Mutating a minibinder against coproporphyrinogen III oxidase

The surface this binder covers on coproporphyrinogen III oxidase, from Bacillales, is made largely of loops, flanked by parts of helices and strands. It includes both ends of the target chain and mixes aromatic, aliphatic and charged side chains. The binder is a helical protein of 93 residues.

Target sequence: MSLEHEFYLIPNTVDVKDFWVLRENNNSVIDSVVIHDDLIQYIFDSLEWIPSKNPALRGTPAGQGLNYHGVTLFDKHSSPTLERVFSSWKDLFKNSPIILELTGEFVYDENDEILGTYEKLVFNRDEVIKLFEKIISMSVKIAKGDCYLYHCGI

Starting binder: RKVKESELKALASEVFEKYRDNYAAAETLTDAFYVKQDAFNEVYRKAKELGLSMRERLKSFGYAAALAAEFYKGRDEEIAEHFRKTAERPLSN

The predicted pose of the binder on its target:
Amino acid sequence: MSLEHEFYLIPNTVDVKDFWVLRENNNSVIDSVVIHDDLIQYIFDSLEWIPSKNPALRGTPAGQGLNYHGVTLFDKHSSPTLERVFSSWKDLFKNSPIILELTGEFVYDENDEILGTYEKLVFNRDEVIKLFEKIISMSVKIAKGDCYLYHCGI
Amino acid sequence: RKVKESELKALASEVFEKYRDNYAAAETLTDAFYVKQDAFNEVYRKAKELGLSMRERLKSFGYAAALAAEFYKGRDEEIAEHFRKTAERPLSN
Repeated sequence: MSLEHEFYLIPNTVDVKDFWVLRENNNSVIDSVVIHDDLIQYIFDSLEWIPSKNPALRGTPAGQGLNYHGVTLFDKHSSPTLERVFSSWKDLFKNSPIILELTGEFVYDENDEILGTYEKLVFNRDEVIKLFEKIISMSVKIAKGDCYLYHCGI
Repeated sequence: RKVKESELKALASEVFEKYRDNYAAAETLTDAFYVKQDAFNEVYRKAKELGLSMRERLKSFGYAAALAAEFYKGRDEEIAEHFRKTAERPLSN
């Protein structure tokens, strides 16, 4: 079973403190996208540069970054950085073969405390680009200040 | 170095015990979710300091969710079910 991050475009009238609990039955969701955790981890350092806040205005994030094990609110102040970061990754990945292979983290062999290998992450390039285009589209929509991009981590 | 399963469980137990009173004070699923968010980010932070792999961090996360599920069992079944499902994802993979 794969681990996934969820992103929801929602009107700024939605009660963001409770949205996580209600998200599956919330008719106010304008758009959404789901991104595999392996891909989020691969680009994670760049996501730490994006202005953000916690929907309850406490703890993480406290001004920028992605809350990996919680929720993250992106608003109009996030829009330029969201758009530029994801556009840059999209443009980079366009150079790859259709089978996009990335190097993940080191994993020890089951019966060895020293030896292991790096995981090979395999995606369809065009599917990844479509996911990033969806985020870019939503990042443009939050620029007006009437919507949020709401992230649910793992 | 490869981390033992017992170390992953110990990390989860340590963090659960630190947040036990916060879990006990949570009256709604939303409250419990925000306690879990704080606890799990602490597991993440401690695991990163120890150099744990993502699989090792997710196992500790799964053990922490299983402890929270057991804590709410017989106390609040909606919250217990949420944590039971949360634990299944990392421990099943």

All structures and changes in binding here are computed predictions, and none comes from a measurement. Each mutant is built on and compared with the template, meaning the best design so far, which at first is the starting binder.

1. Q: Binder Q37, in helix 2, hydrogen-bonds to target N54, N67 and the V71 backbone, and rests against G70. What does Q to W at position 37 do?
A: The mutant is predicted to bind more weakly. The indole lies against target W20, H69, G70 and V71, but the hydrogen bonds are gone, as is one from binder T30 to target D18. Bulk is probably a poor substitute for an amide that pairs with this polar patch.

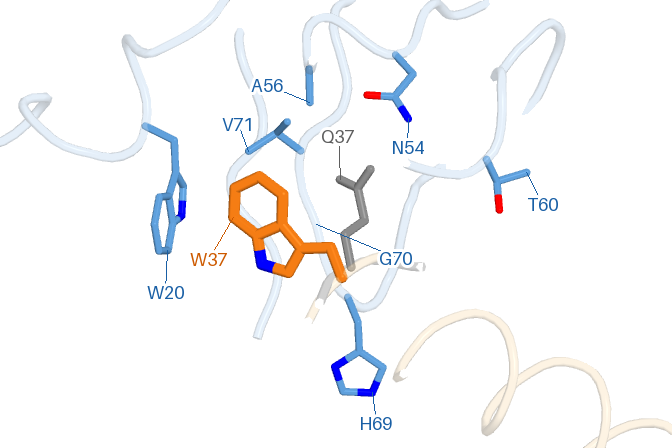
Q to W at position 37, with the old side chain gray, the new one orange, and target residues including W20, N54, H69 and V71 blue. The close-ups each come from a single predicted structure, whose polar contacts are dashed; the text follows the consensus of the predictions, so the two can differ.

2. Q: In helix 4, binder R89 lies against target M1 and L3. What follows from R to F at position 89?
A: Predicted binding is about the same, so the template stays. The ring touches only target L3, and binder F61 loses target I154. The charge at position 89 appears dispensable.

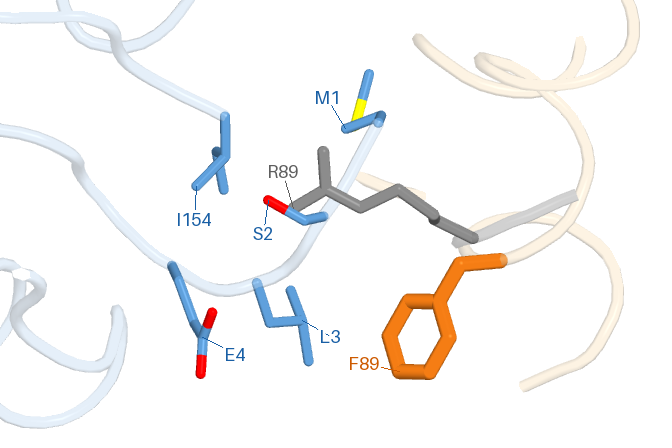
R to F at position 89, near target M1, L3 and I154.

3. Q: Binder L29, in helix 2, touches target V21. How does L to E at position 29 fare?
A: It makes no real difference to predicted binding and is not kept. The glutamate only grazes V21, suggesting that this hydrophobic contact contributes little.

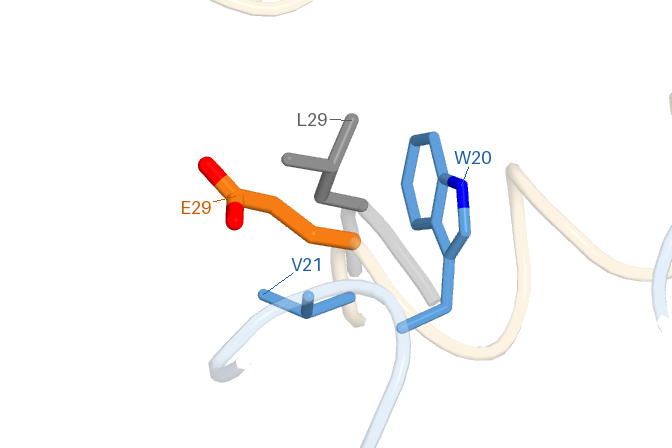
L to E at position 29, beside target W20 and V21.

4. Q: What about Q to T at position 37, replacing the amide that bonds to target N54, N67 and V71?
A: Weaker binding is predicted. Threonine still touches target N67 and G70 but makes none of those hydrogen bonds. It is polar, yet probably too short to reach glutamine's partners.

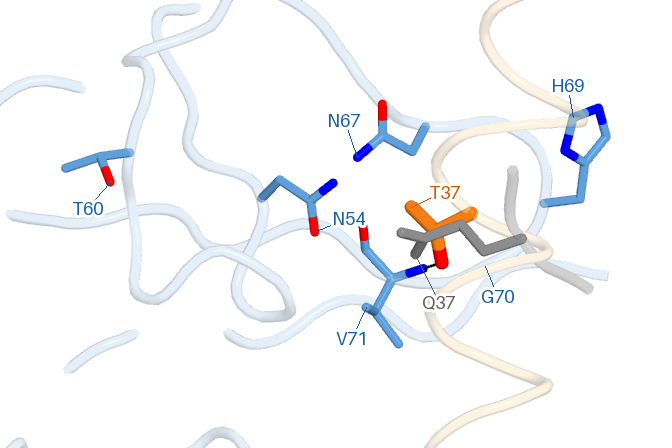
Q to T at position 37, with target N54, N67, G70 and V71.

5. Q: Binder P90, in helix 4, has no lasting contact with the target. What comes of P to L at position 90?
A: This mutant is predicted to bind more tightly and becomes the template. Leucine only brushes target L3, so the contacts explain little. Replacing proline, which lacks a backbone NH, may steady the end of the helix.

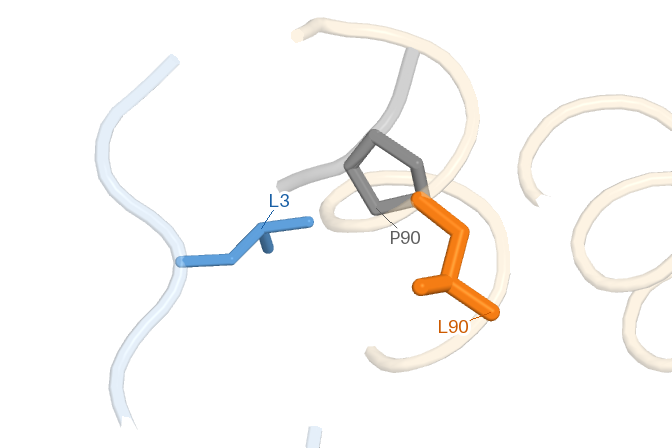
P to L at position 90, near target L3.

6. Q: In helix 3, binder R55 leans on target V107 and forms a salt bridge with E119. What is the effect of R to L at position 55?
A: The mutant is predicted to bind more weakly, and R55 stays. Leucine finds no stable partner on the target, probably because it lacks both the reach and the positive charge that suit this acidic strand region.

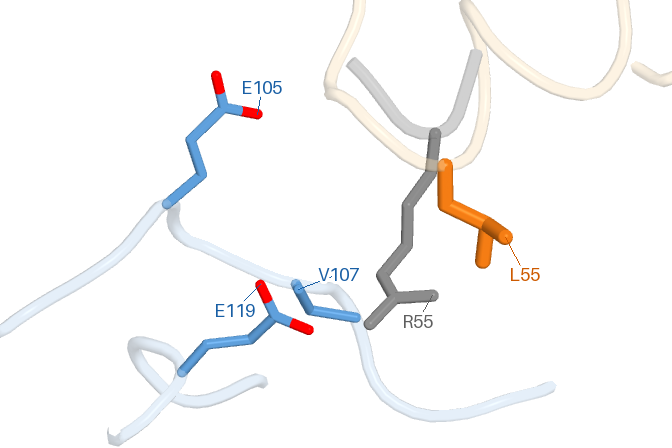
R to L at position 55, with target E105, V107 and E119.

7. Q: Binder K2, in the opening loop, touches target Y108 and E113 and hydrogen-bonds to the D109 and E110 backbones. Binder L29 now touches target W20, while binder R55 meets target V107 and E119. What happens with K to P at position 2, L to K at position 29 and R to P at position 55?
A: Together they weaken predicted binding, and none is kept. Binder P2 retains the packing without the hydrogen bonds, K29 touches target V21, and binder P55 just skims target E105. The lost hydrogen bonds and E119 salt bridge are plausible causes, but the mutations cannot be judged separately.

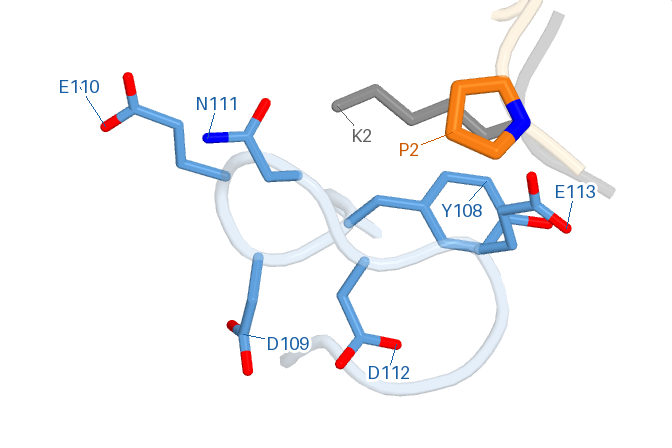
K to P at position 2, beside target Y108 through E113.

8. Q: Binder K2 holds the target loop after Y108. In helix 2, binder D31 forms a salt bridge with target K17, and binder F33 covers target W20, G70 and V71. How do K to L at position 2, D to L at position 31 and F to Q at position 33 fare together?
A: The mutant is predicted to bind far more weakly. Binder L2 keeps the packing but not the hydrogen bonds, L31 has no lasting partner, and Q33 reaches only target W20. Losing polar bonds and aromatic packing at once probably explains the drop, though this mutant cannot apportion it.

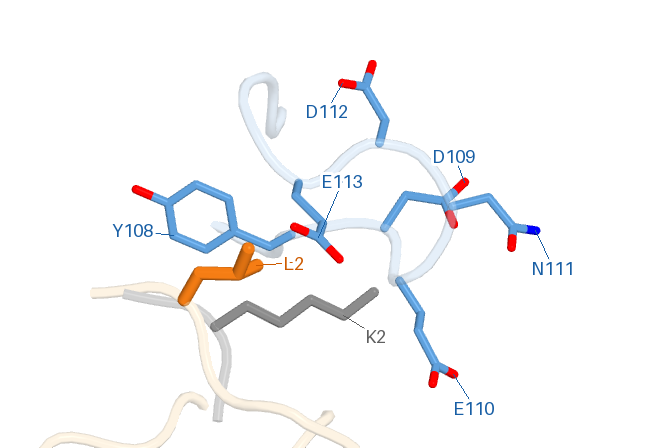
K to L at position 2, beside target Y108 through E113.

9. Q: Binder R1, in the opening loop, hydrogen-bonds through its backbone to target Y108. What does V in its place, R to V at position 1, do?
A: Predicted binding is weaker, so R1 remains. The backbone bond survives, while binder K2 loses contact with target E113. These small shifts give no clear explanation.

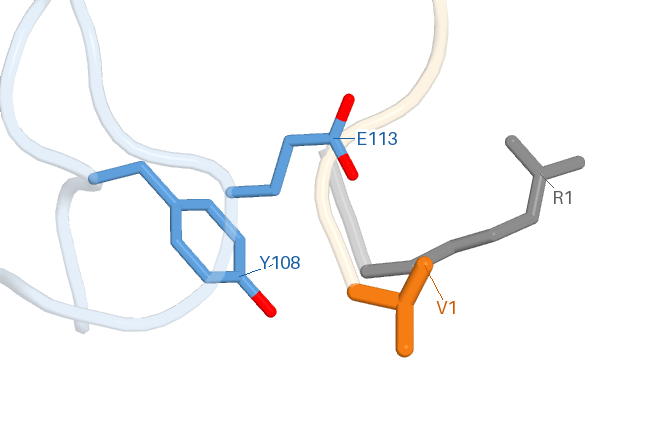
R to V at position 1, with target Y108 and E113.

10. Q: Binder L58, in helix 3, sits against target L3. What follows from L to I at position 58?
A: Tighter binding is predicted, and this mutant becomes the template. Isoleucine touches target Y68 and I154 as well as L3. Binder F61 also gains target Y68, and binder L90 gains target I154. Branching closer to the backbone seems to fit this hydrophobic patch better.

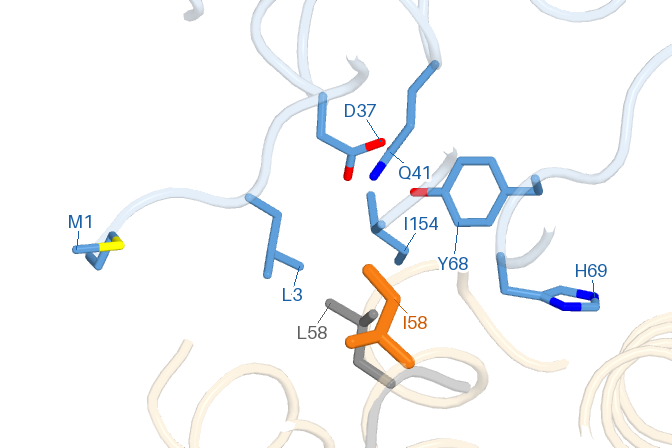
L to I at position 58, among target residues including L3, Y68 and I154.

11. Q: How does R to F at position 1 fare, given the backbone bond from binder R1 to target Y108?
A: Predicted binding is essentially unchanged, and the template stays. The bond is lost and the ring only grazes target E113, so neither that bond nor the positive charge seems essential.

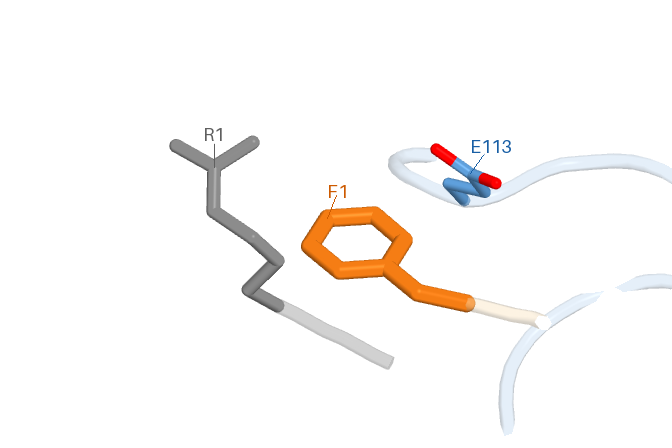
R to F at position 1, near target E113, with the old binder laid onto the new pose.

12. Q: In helix 2, binder F40 rests on target H69. What comes of F to L at position 40?
A: The mutant is predicted to bind more tightly and is the new template. Leucine keeps the H69 contact, and binder F61 regains target I154, although the binder's Q37 loses its bond to target N67 and its I58 leaves target Y68. A smaller side chain may let the helices settle around H69, but the contacts are inconclusive.

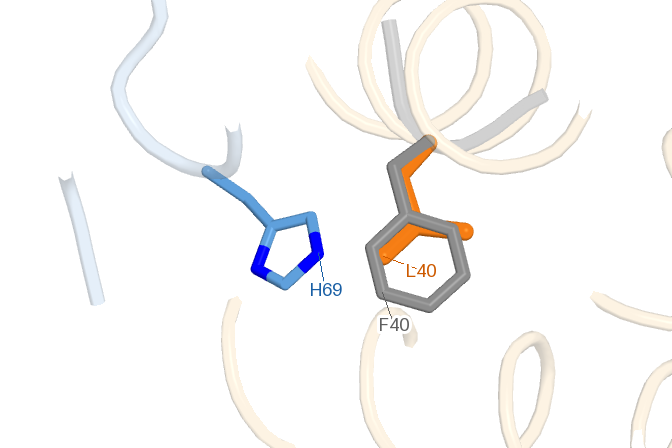
F to L at position 40, against target H69.

13. Q: Binder D31 pairs with target K17. What does D to L at position 31 do alone?
A: Far weaker binding is predicted, and D31 stays. The complex cannot be modelled reliably, so there are no new contacts to read. Leucine cannot form the salt bridge, which may help anchor helix 2. This mutation could also account for much of the drop in mutant 8.

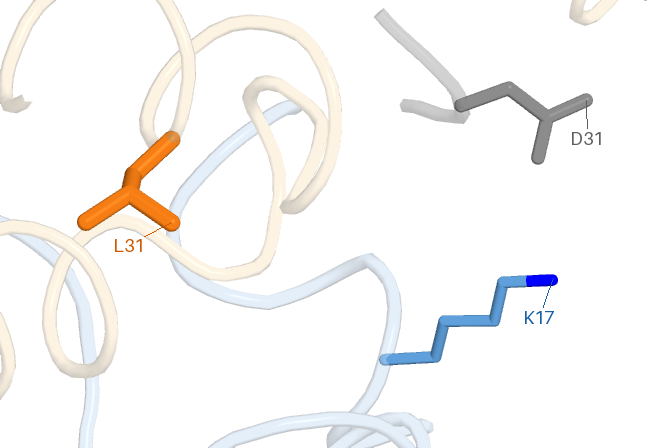
D to L at position 31, near target K17, with the mutant laid onto the template's pose.

14. Q: Binder F61, in helix 3, touches target Y68, H69 and I154. What is the effect of F to A at position 61?
A: Predicted binding holds about level, and the template is unchanged. Alanine touches only H69, while binder N41 gains packing and a hydrogen bond to the backbone of that histidine, and binder Q37 regains its bond to target N67. These gains may offset the missing ring.

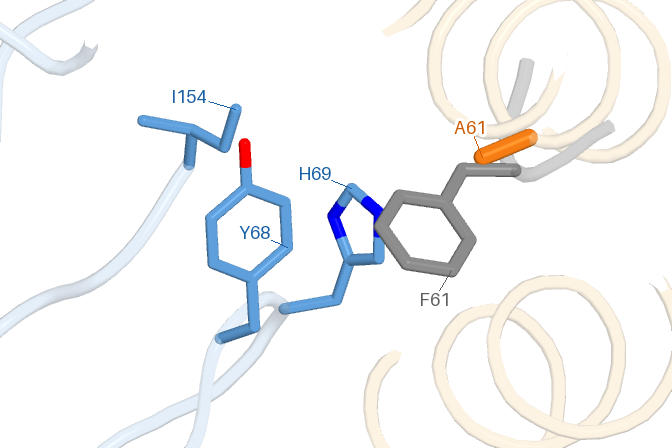
F to A at position 61, with target Y68, H69 and I154.

15. Q: Binder L52, in a loop, and R57, in helix 3, have no lasting target contacts, whereas F61 meets target Y68, H69 and I154. What happens with L to W at position 52, R to S at position 57 and F to A at position 61?
A: The combination is predicted to bind more tightly and becomes the template. Neither W52 nor S57 engages the target steadily. Binder A61 and N41 meet target H69 as in mutant 14, and binder K2 gains a backbone-to-backbone hydrogen bond with target E113. Since A61 alone is neutral, one or both of the other mutations probably contribute, perhaps indirectly through the binder's shape.

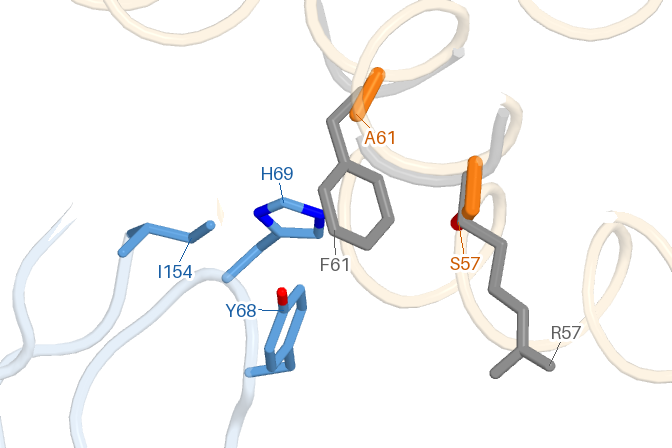
F to A at position 61 and R to S at position 57, with target Y68, H69 and I154.

Mutant 15 is the best design overall and is predicted to bind far more tightly than the starting binder, with a confidently modelled interface. Its mutated residues are L40, W52, S57, I58, A61 and L90.

Final binder: RKVKESELKALASEVFEKYRDNYAAAETLTDAFYVKQDALNEVYRKAKELGWSMRESIKSAGYAAALAAEFYKGRDEEIAEHFRKTAERLLSN

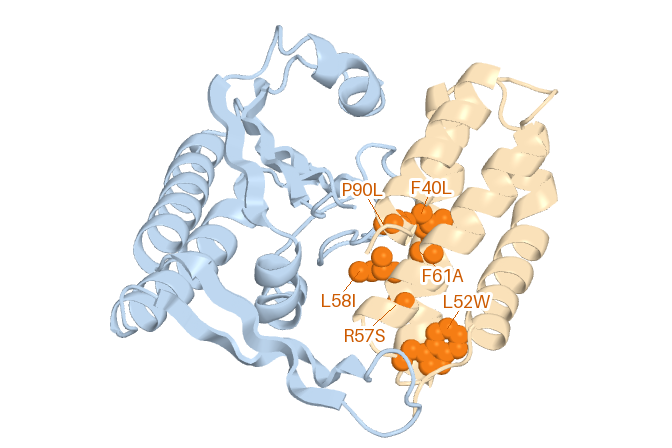
The whole final complex, with the target pale blue, the binder pale orange and the side chains that differ from the start as orange spheres.

Against this target, the predictions favor well-placed polar side chains around compact hydrophobic packing. The binder's polar anchors appear to be aspartate at 31 near target K17, glutamine at 37 reaching the target V71 backbone, and arginine at 55 pairing with target E119. For packing, they favor leucine at 40 on target H69, isoleucine at 58 among target L3, Y68 and I154, and leucine at 90 by target H69 and I154. Binder K2 and F33 are reasonable to keep, though they are changed only alongside other residues, and W52, S57 and A61 are favored as a set.

Binder positions 29, 61 and 89 tolerate the single mutations tried. The predictions argue against leucine at 31 or 55, tryptophan or threonine at 37, and valine at 1.